Side-chain substitutions in an antibody Fv modelled against a VapC toxin

The target was a VapC family toxin of a type II toxin-antitoxin system from Cyanophyceae: MNGSVYIETSIFGHLTARPTDNLIVAANIKITQDWWNEHSSSFTLYASEIVEDEAAKGDPIIAAQRLNLLQSLMLLELTEDAFELSQAFLTQSNLPLKASNDALHMALATVYNLDYLLTWNCKHMANAQIHGSSGIVMQIINLK

The starting Fv, with heavy (H:) and light (L:) chains each numbered sequentially and target residues left unprefixed, was: VH: QVQLVQSGGGVVQPGRSLKLSCLASGYSITSSPMNWVKQRPGRGLEWIGRIRPRVDITHYNQDFKDRFTISRDKSKNTLYLQMNSLRPEDTAVYYCARRKAGELEDWGQGTLVTVSS VL: DIQMTQSPSTLSASVGDRVTITCKASENIDDDYSWYQQKPGKAPKLLIYGDNYLQTGVPSRFSGSGSGTDFTLTISSLQPDDFATYYCGQDDSYYGTFGQGTKVEVK

Predicted complex (target, then binder):
């Protein structure tokens, strides 16, 4: 096993995305699908109740597909420690309140001592230390 | 089908306590965040607080956190709102609601609480 | 906390009218908004969630639009059953907030 990975909601969005004429989006979908099919079994995969909540939103048919993928993952519970850490992330990183769930994803991965965070949300999460990263590339973030 | 059946309301004097119940059927209350919502007569909806699905972690609107406590009994599939130090402005209909997909999808029928001398 | 501000507070309309209710969030909430309908003596009922997904059983004359901070609920042709109070809401996993409500009443 190559370690533990927190799978953030945007990954499931890409795994279940409908076909698109936008070539950049189509490539991102393909990259996500390839990683999932070829590499994900080498890791211990986690999601959370926050991921489940987000995955349940939107088009009911597509949401059901995202939730079906989640059935194979361990769901981390939102603890008080994770919530408190997420609030510290928002304050210290000067993130907007709309990034509350993004801070929760990072805090959950941190509190549960996971090795990596996998996300397409690079503006808030890949730049958790607020370094100004590009924000549109799938990132595996080493949390150790 | 999901149903939320509420009970426990009534008329109480200021300063007293009251415990509201919300019995869920059609699902386990440990599978979704559960909420309480207040509505004063002729007023809008006011979120009170929420209990997380898998652990007993609660979050409250600041206006209620010192006097109101959300709890549940998993074996009875029942959600509770303990209201202490009741005031006349706590006179309202209280709803329990199941949060699903970021929205309050299922609602109880409401419980009237009247706080008067 | 995120504030949700609805307008108008009261709206008089006739059957067949196109009705538009607006809601403004104090901060960007992307498309994480919802619309609820409430009739007197009844619990609120979820109408619309997310961008423009109708809850099961909600007529297609209801639609939502907007992203970021400004959102609208539209009833394309008001029916007698639509006279009610409408609330916008948002929920960021920790805290929920509602708009103050818009009462749609007979003109």
């Amino acid at each position: 096993m190559n370690g533990s990975v927190y799978i953030e909601t945007s990954i499931f969005g890409h795994l279940t995305a409908r076909p698109t004429d936008n070539l950049i989006v189509a490539a991102n979908i393909k990259i996500t699908q390839d990683w999932w099919n070829e590499h994900s079994s080498s890791f211990t995969l986690y999601a959370s109740e926050i991921v489940e909540d987000e995955a349940a939103k939107g088009d009911p048919i597509i949401a059901a597909q995202r939730l079906n993928l989640l059935q194979s993952l361990m769901l981390l519970e939102l603890t008080e420690d994770a919530f408190e850490l997420s609030q510290a992330f928002l304050t210290q990183s000067n993130l907007p309140l709309k990034a509350s769930n993004d801070a929760l994803h990072m805090a959950l991965a941190t509190v549960y001592n996971l090795d990596y965070l996998l996300t397409w949300n690079c503006k808030h999460m890949a730049n958790a230390q607020i370094h100004g990263s590009s924000g549109i590339v799938m990132q595996i973030i080493n949390l150790k | 089908q999901v149903q939320l059946v509420q009970s426990g309301g009534g008329v109480v004097q200021p300063g007293r306590s009251l415990k509201l119940s919300c019995l869920a059927s059609g699902y386990s209350i440990t599978s979704s965040p559960m909420n309480w919502v207040k509505q004063r007569p002729g007023r809008g909806l006011e979120w009170i607080g929420r209990i997380r699905p898998r652990v007993d972690i609660t979050h409250y609107n600041q206006d209620f956190k010192d006097r109101f406590t959300i709890s549940r009994d998993k074996s009875k599939n029942t959600l509770y709102l303990q209201m202490n130090s009741l005031r006349p402005e706590d006179t309202a209909v209280y709803y329990c609601a199941r949060r699903k997909a970021g929205e309050l999808e299922d609602w109880g029928q409401g419980t009237l609480v009247t706080v008067s001398s | 906390d995120i504030q949700m501000t609805q307008s108008p507070s009261t709206l008089s309309a006739s059957v067949g009218d196109r009705v538009t209710i607006t809601c403004k969030a104090s901060e960007n909430i992307d498309d994480d908004y919802s619309w609820y309908q409430q009739k007197p003596g009844k619990a609120p009922k979820l109408l619309i969630y997310g961008d423009n997904y109708l809850q099961t059983g909600v007529p297609s004359r209801f639609s939502g639009s907007g992203s970021g901070t400004d959102f609208t609920l539209t009833i394309s042709s008001l029916q007698p059953d639509d006279f009610a109070t409408y609330y916008c809401g948002q929920d960021d996993s920790y805290y929920g907030t509602f708009g103050q409500g818009t009462k749609v009443e007979v003109k």

All structures and binding effects here were predicted by a model, and experiments might show otherwise.

Round 1 changed Y to G at position L:94, in CDR-L3, and was predicted to weaken binding. The tyrosine had rested against L78, F83 and L104 and hydrogen-bonded to S86. Glycine has no side chain to cover that largely hydrophobic surface, and the variant could not be placed reliably. The starting sequence remained the working design.

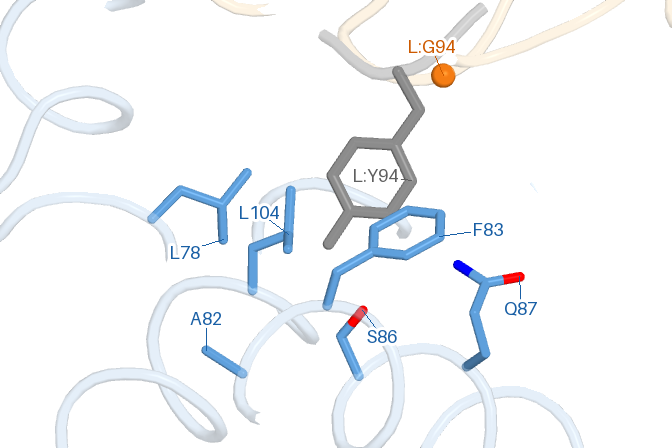
L:Y94G near target L78, F83, S86 and L104, with the old side chain gray, the new one orange and target residues blue. Here and below, any dashes link polar atoms that lie close in one sampled model; a bond that most other predictions lack is treated as absent in the text.

In round 2, R to N at position H:54, in CDR-H2, scored below the working design. The arginine had formed a salt bridge with E52 and lain against E77. The shorter, neutral asparagine probably suited this acidic surface less well, though its placement was uncertain.

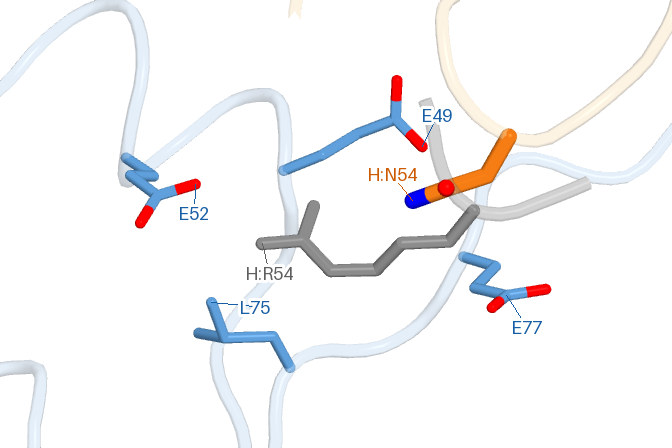
H:R54N beside target E52 and E77.

With D to N at position L:92, in CDR-L3, round 3 greatly improved predicted binding. The aspartate had only grazed S100 and N101, whereas the asparagine met F83 in a shifted pose. H:R54 and H:H59 gained hydrogen bonds with E77 and the L78 backbone, while L:Y53 lost one to the D59 backbone. Removing a negative charge may have eased the approach to an acidic target. This became the working design.

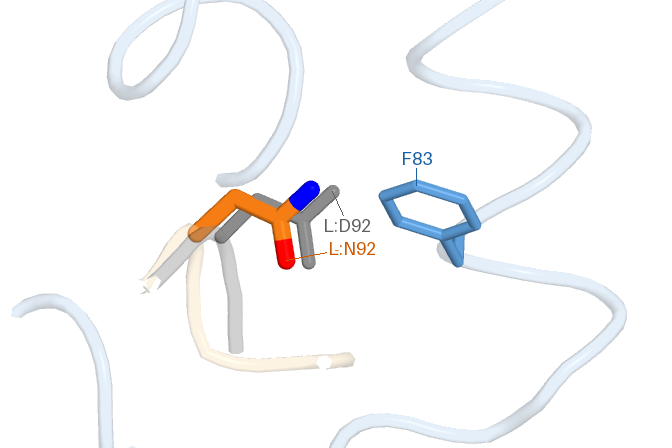
L:D92N near target F83, with the old binder overlaid on the new pose.

Round 4 substituted Y to Q at position L:94, making the Fv much less likely to bind, by the model. The ring had been lying across L78, E80 and F83. Glutamine is polar and lacks a broad aromatic face, which may explain why no dependable pose emerged.

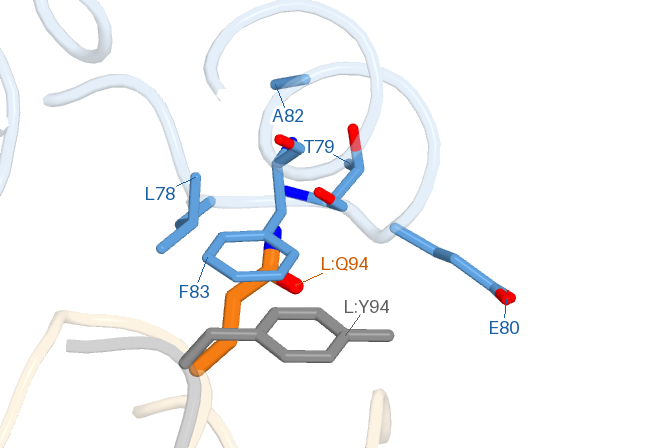
L:Y94Q overlaid on the earlier pose, near target L78, E80 and F83.

Round 5 combined R to K at position H:54 with Y to E at position L:53, in CDR-L2, and was inferior by the score. Lysine preserved the contact and backbone hydrogen bond with E77 but lost L75. The tyrosine had leaned on K57 and G58, while glutamate merely brushed G58. Both sites gave up contact, so neither could be blamed alone.

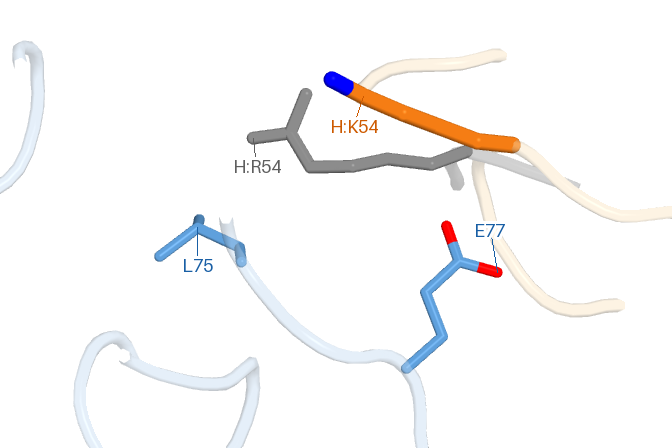
H:R54K beside target L75 and E77.

In round 6, R to G at position H:54 and Y to L at position L:53 sharply reduced predicted binding. Gone were the arginine that reached L75 and the ring beside K57 and G58, and the model found no convincing arrangement. Glycine may also have loosened CDR-H2, but the effects were inseparable.

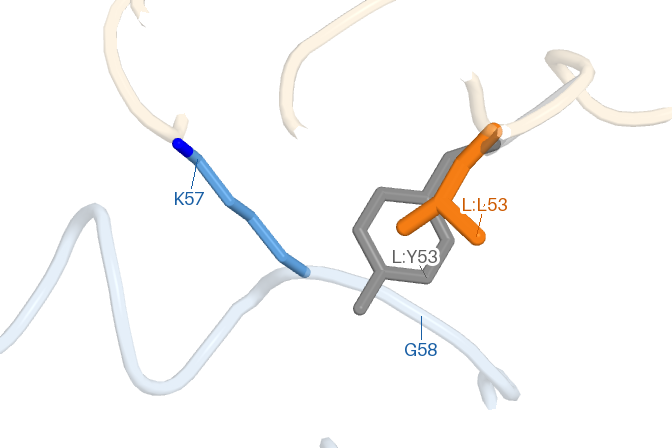
L:Y53L overlaid on the earlier pose, near target K57 and G58.

Round 7 changed V to T at position H:55, in CDR-H2, and was predicted to strengthen binding. Valine had simply rested against E77. Threonine, similar in shape but bearing a hydroxyl, kept that contact and added side-chain and backbone hydrogen bonds to E77. These apparently outweighed the loss of a salt bridge between H:R52 and E77. The substitution was carried forward.

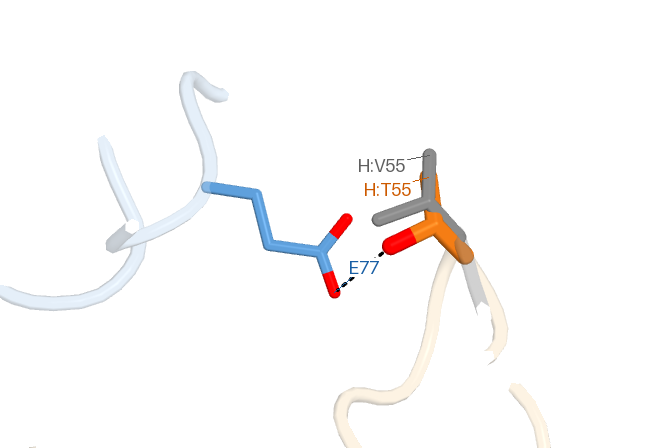
H:V55T beside target E77.

After T to H at position H:55 in round 8, predicted binding was essentially unchanged. Histidine reproduced the contacts with E77, although L:D30 lost hydrogen bonds to the A99 and S100 backbone. Hydrogen bonding seemed to matter more here than size. Threonine stayed.

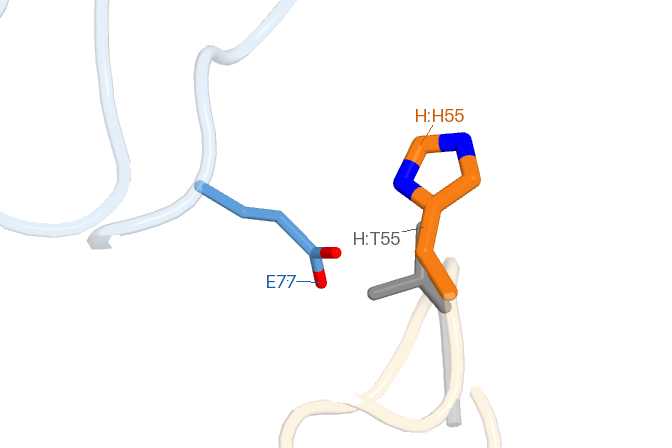
H:T55H beside target E77.

Round 9 paired I to N at position H:57, in CDR-H2, with G to L at position H:102, in CDR-H3, and scored above the working design. Isoleucine had scarcely reached T79; asparagine nestled against E49 and E77 and hydrogen-bonded to E49 and the L78 backbone. Leucine lay against D53 and K57, where glycine had only skimmed D53. The pose shifted, and H:R52 traded its salt bridge with E49 for bridges to E52 and D53. Both substitutions entered the working design, their separate contributions unknown.

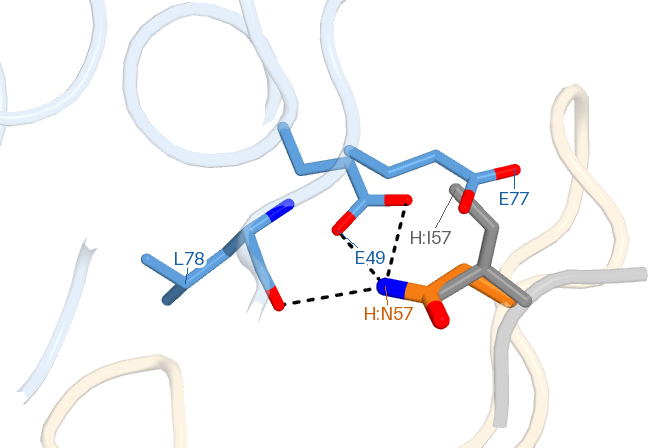
H:I57N near target E49, E77 and L78, with the old binder overlaid on the new pose.

In round 10, N to E at position L:28, in CDR-L1, scored about level with the working design. Asparagine had been marginally in touch with K98, and glutamate found no lasting partner, suggesting a peripheral position. L:D31 gained a salt bridge with K57 to no evident benefit, and the substitution was dropped.

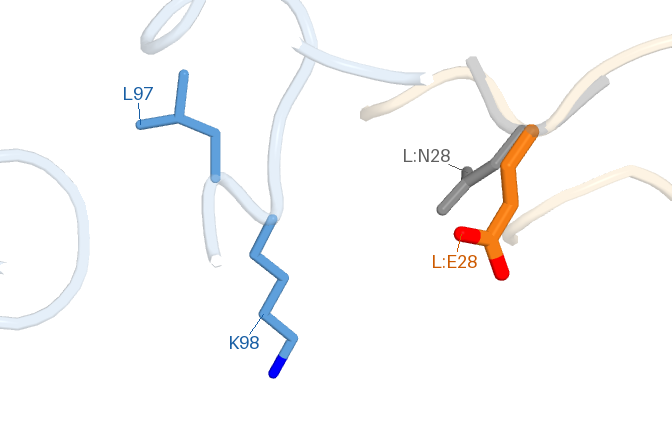
L:N28E near target L97 and K98.

Round 11 reversed a charge, R to E at position H:52 in CDR-H2, and was predicted to weaken binding severely. Arginine had bridged to E52 and D53 and hydrogen-bonded to the E49 backbone. A carboxylate facing this acidic helix would probably be repelled, and the variant had no trustworthy pose.

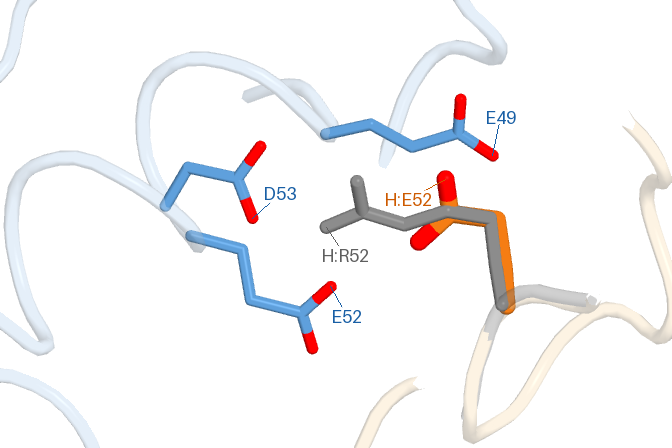
H:R52E overlaid on the earlier pose, facing target E49, E52 and D53.

Round 12 made T to V at position H:55 and S to Y at position L:93, in CDR-L3, leaving the Fv less likely to bind, by the model. Valine still touched E77 but lost threonine's hydrogen bond, by then made to E49. Tyrosine exchanged serine's hydrogen bond to D53 for one to K57 and spread over I50, D53, E54, N101 and L104. Round 7 made the missing threonine hydroxyl a plausible cause, though this pair did not isolate it.

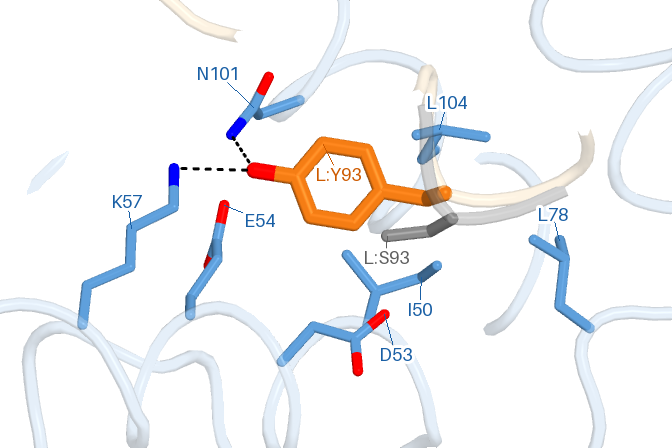
L:S93Y among target I50, D53, E54, K57, N101 and L104.

Predicted binding was reduced in round 13 by A to L at position H:101, in CDR-H3, together with D to L at position L:31, in CDR-L1. Alanine had fitted against A56 and K57, but leucine kept only K57, and neighbouring H:L102 lost its hold on D53 and K57. The light-chain leucine lost the aspartate's faint contact with K57. Extra bulk may have displaced CDR-H3.

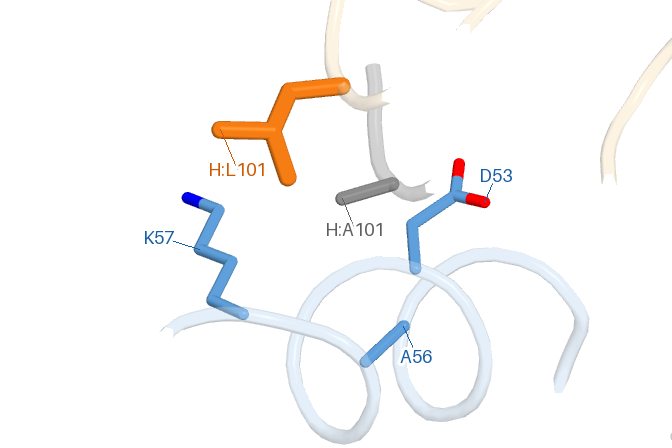
H:A101L near target D53, A56 and K57.

Round 14, with A to V at position H:101 and N to I at position L:92, was far inferior by the score. Valine retained A56 and K57, and isoleucine swapped slight contacts with F83 and L104 for a slight one with N101. These local differences did not explain so large a fall. Farther away, H:T55 drew back from E49 and E77, and H:N57 lost its bond to the L78 backbone.

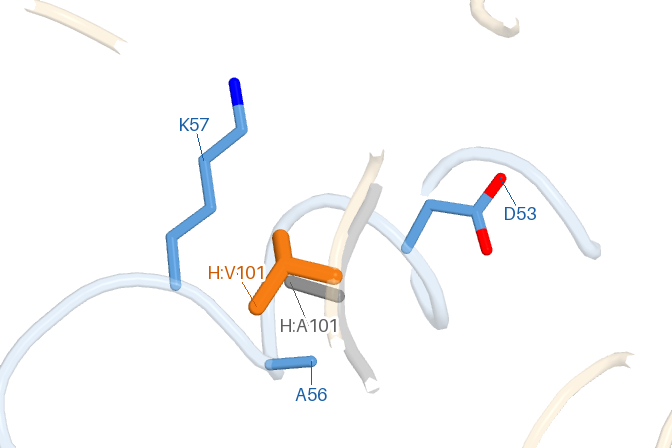
H:A101V near target A56 and K57.

In round 15, L to R at position H:102 made little difference to predicted binding. In place of leucine's contact with D53 and K57, arginine formed a salt bridge with D53 and a hydrogen bond to N101. It also brought positive charge close to K57, perhaps cancelling the gain. Leucine was retained.

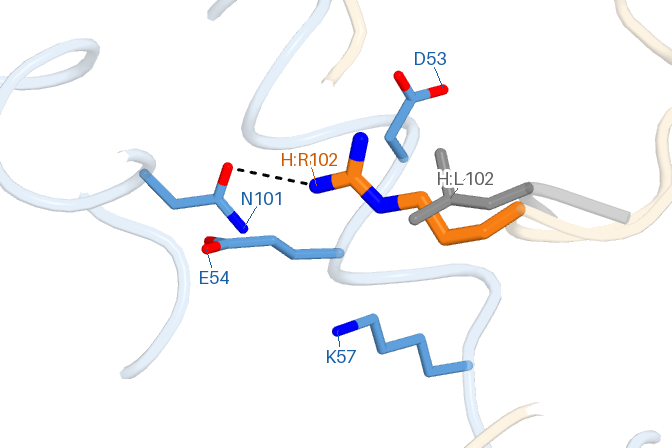
H:L102R near target D53, K57 and N101.

Round 16 joined L to N at position H:102 with S to Y at position L:93 and scored on a par with the working design. Asparagine replaced leucine's packing with a hydrogen bond to K57. Tyrosine gave up serine's bond to D53, covered I50, D53, N101 and L104, and bonded to K57 and N101, while H:A101 lost A56. Broader contact brought no net advantage, and neither substitution was kept.

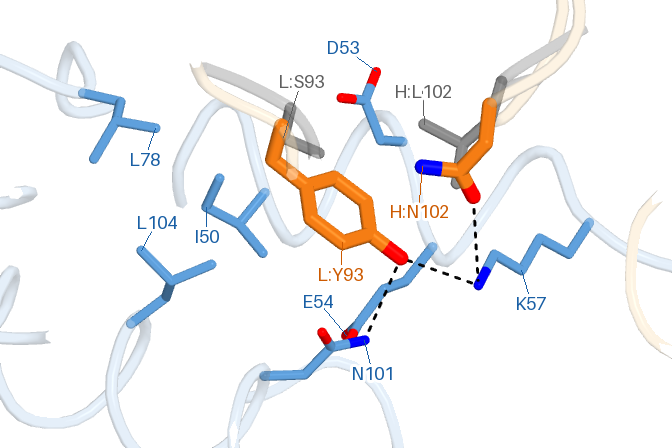
L:S93Y and H:L102N near target I50, D53, K57, N101 and L104.

Round 17 changed Y to S at position L:94 and scored below the working design. Serine still touched F83 but no longer reached L78 or E80. As with glycine and glutamine, the result suggested that the large ring mattered, and a hydroxyl alone could not replace it.

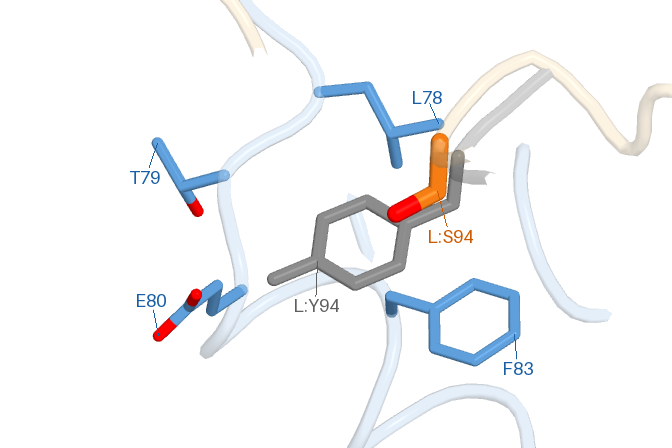
L:Y94S near target L78, E80 and F83.

The best design was therefore that of round 9, carrying L:D92N, H:V55T, H:I57N and H:G102L. It scored far above the start and had a confidently predicted interface. Its sequence was: VH: QVQLVQSGGGVVQPGRSLKLSCLASGYSITSSPMNWVKQRPGRGLEWIGRIRPRTDNTHYNQDFKDRFTISRDKSKNTLYLQMNSLRPEDTAVYYCARRKALELEDWGQGTLVTVSS VL: DIQMTQSPSTLSASVGDRVTITCKASENIDDDYSWYQQKPGKAPKLLIYGDNYLQTGVPSRFSGSGSGTDFTLTISSLQPDDFATYYCGQDNSYYGTFGQGTKVEVK

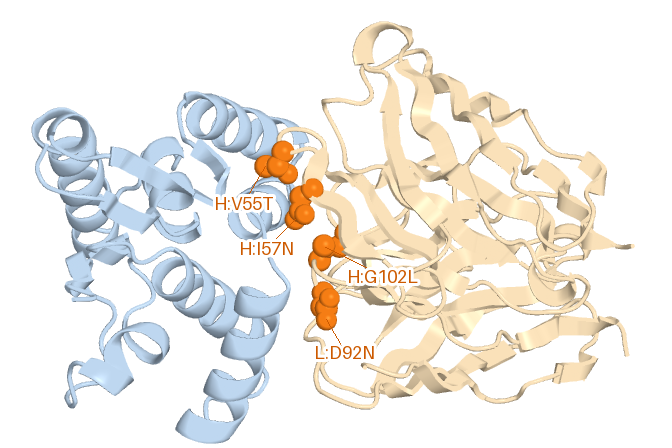
The whole final complex, with the target pale blue, the binder pale orange and side chains differing from the start as orange spheres.

Overall, the predictions favored positive charge and hydrogen-bond donors against the target's acidic face. H:R52 paired with E52 and D53, with H:R99 and L:S93 also engaging D53. Threonine or histidine suited H:55, and H:N57 and H:H59 bonded to the L78 backbone. H:R54, which finally reached L75 and the backbone of L70 and L73, was best left as arginine. The patch around L78 and F83 favored the aromatic L:Y94, supported by L:Y95, with neutral asparagine preferred to aspartate at L:92. Target K57 was met by L:D32, by the small H:A101 and by H:102, which tolerated varied side chains.

The predictions argued against an acid at H:52 and against losing the ring at L:94. Less certainly, since they were tested only in pairs, larger residues at H:101, replacements of L:Y53 and isoleucine at L:92 were also disfavored.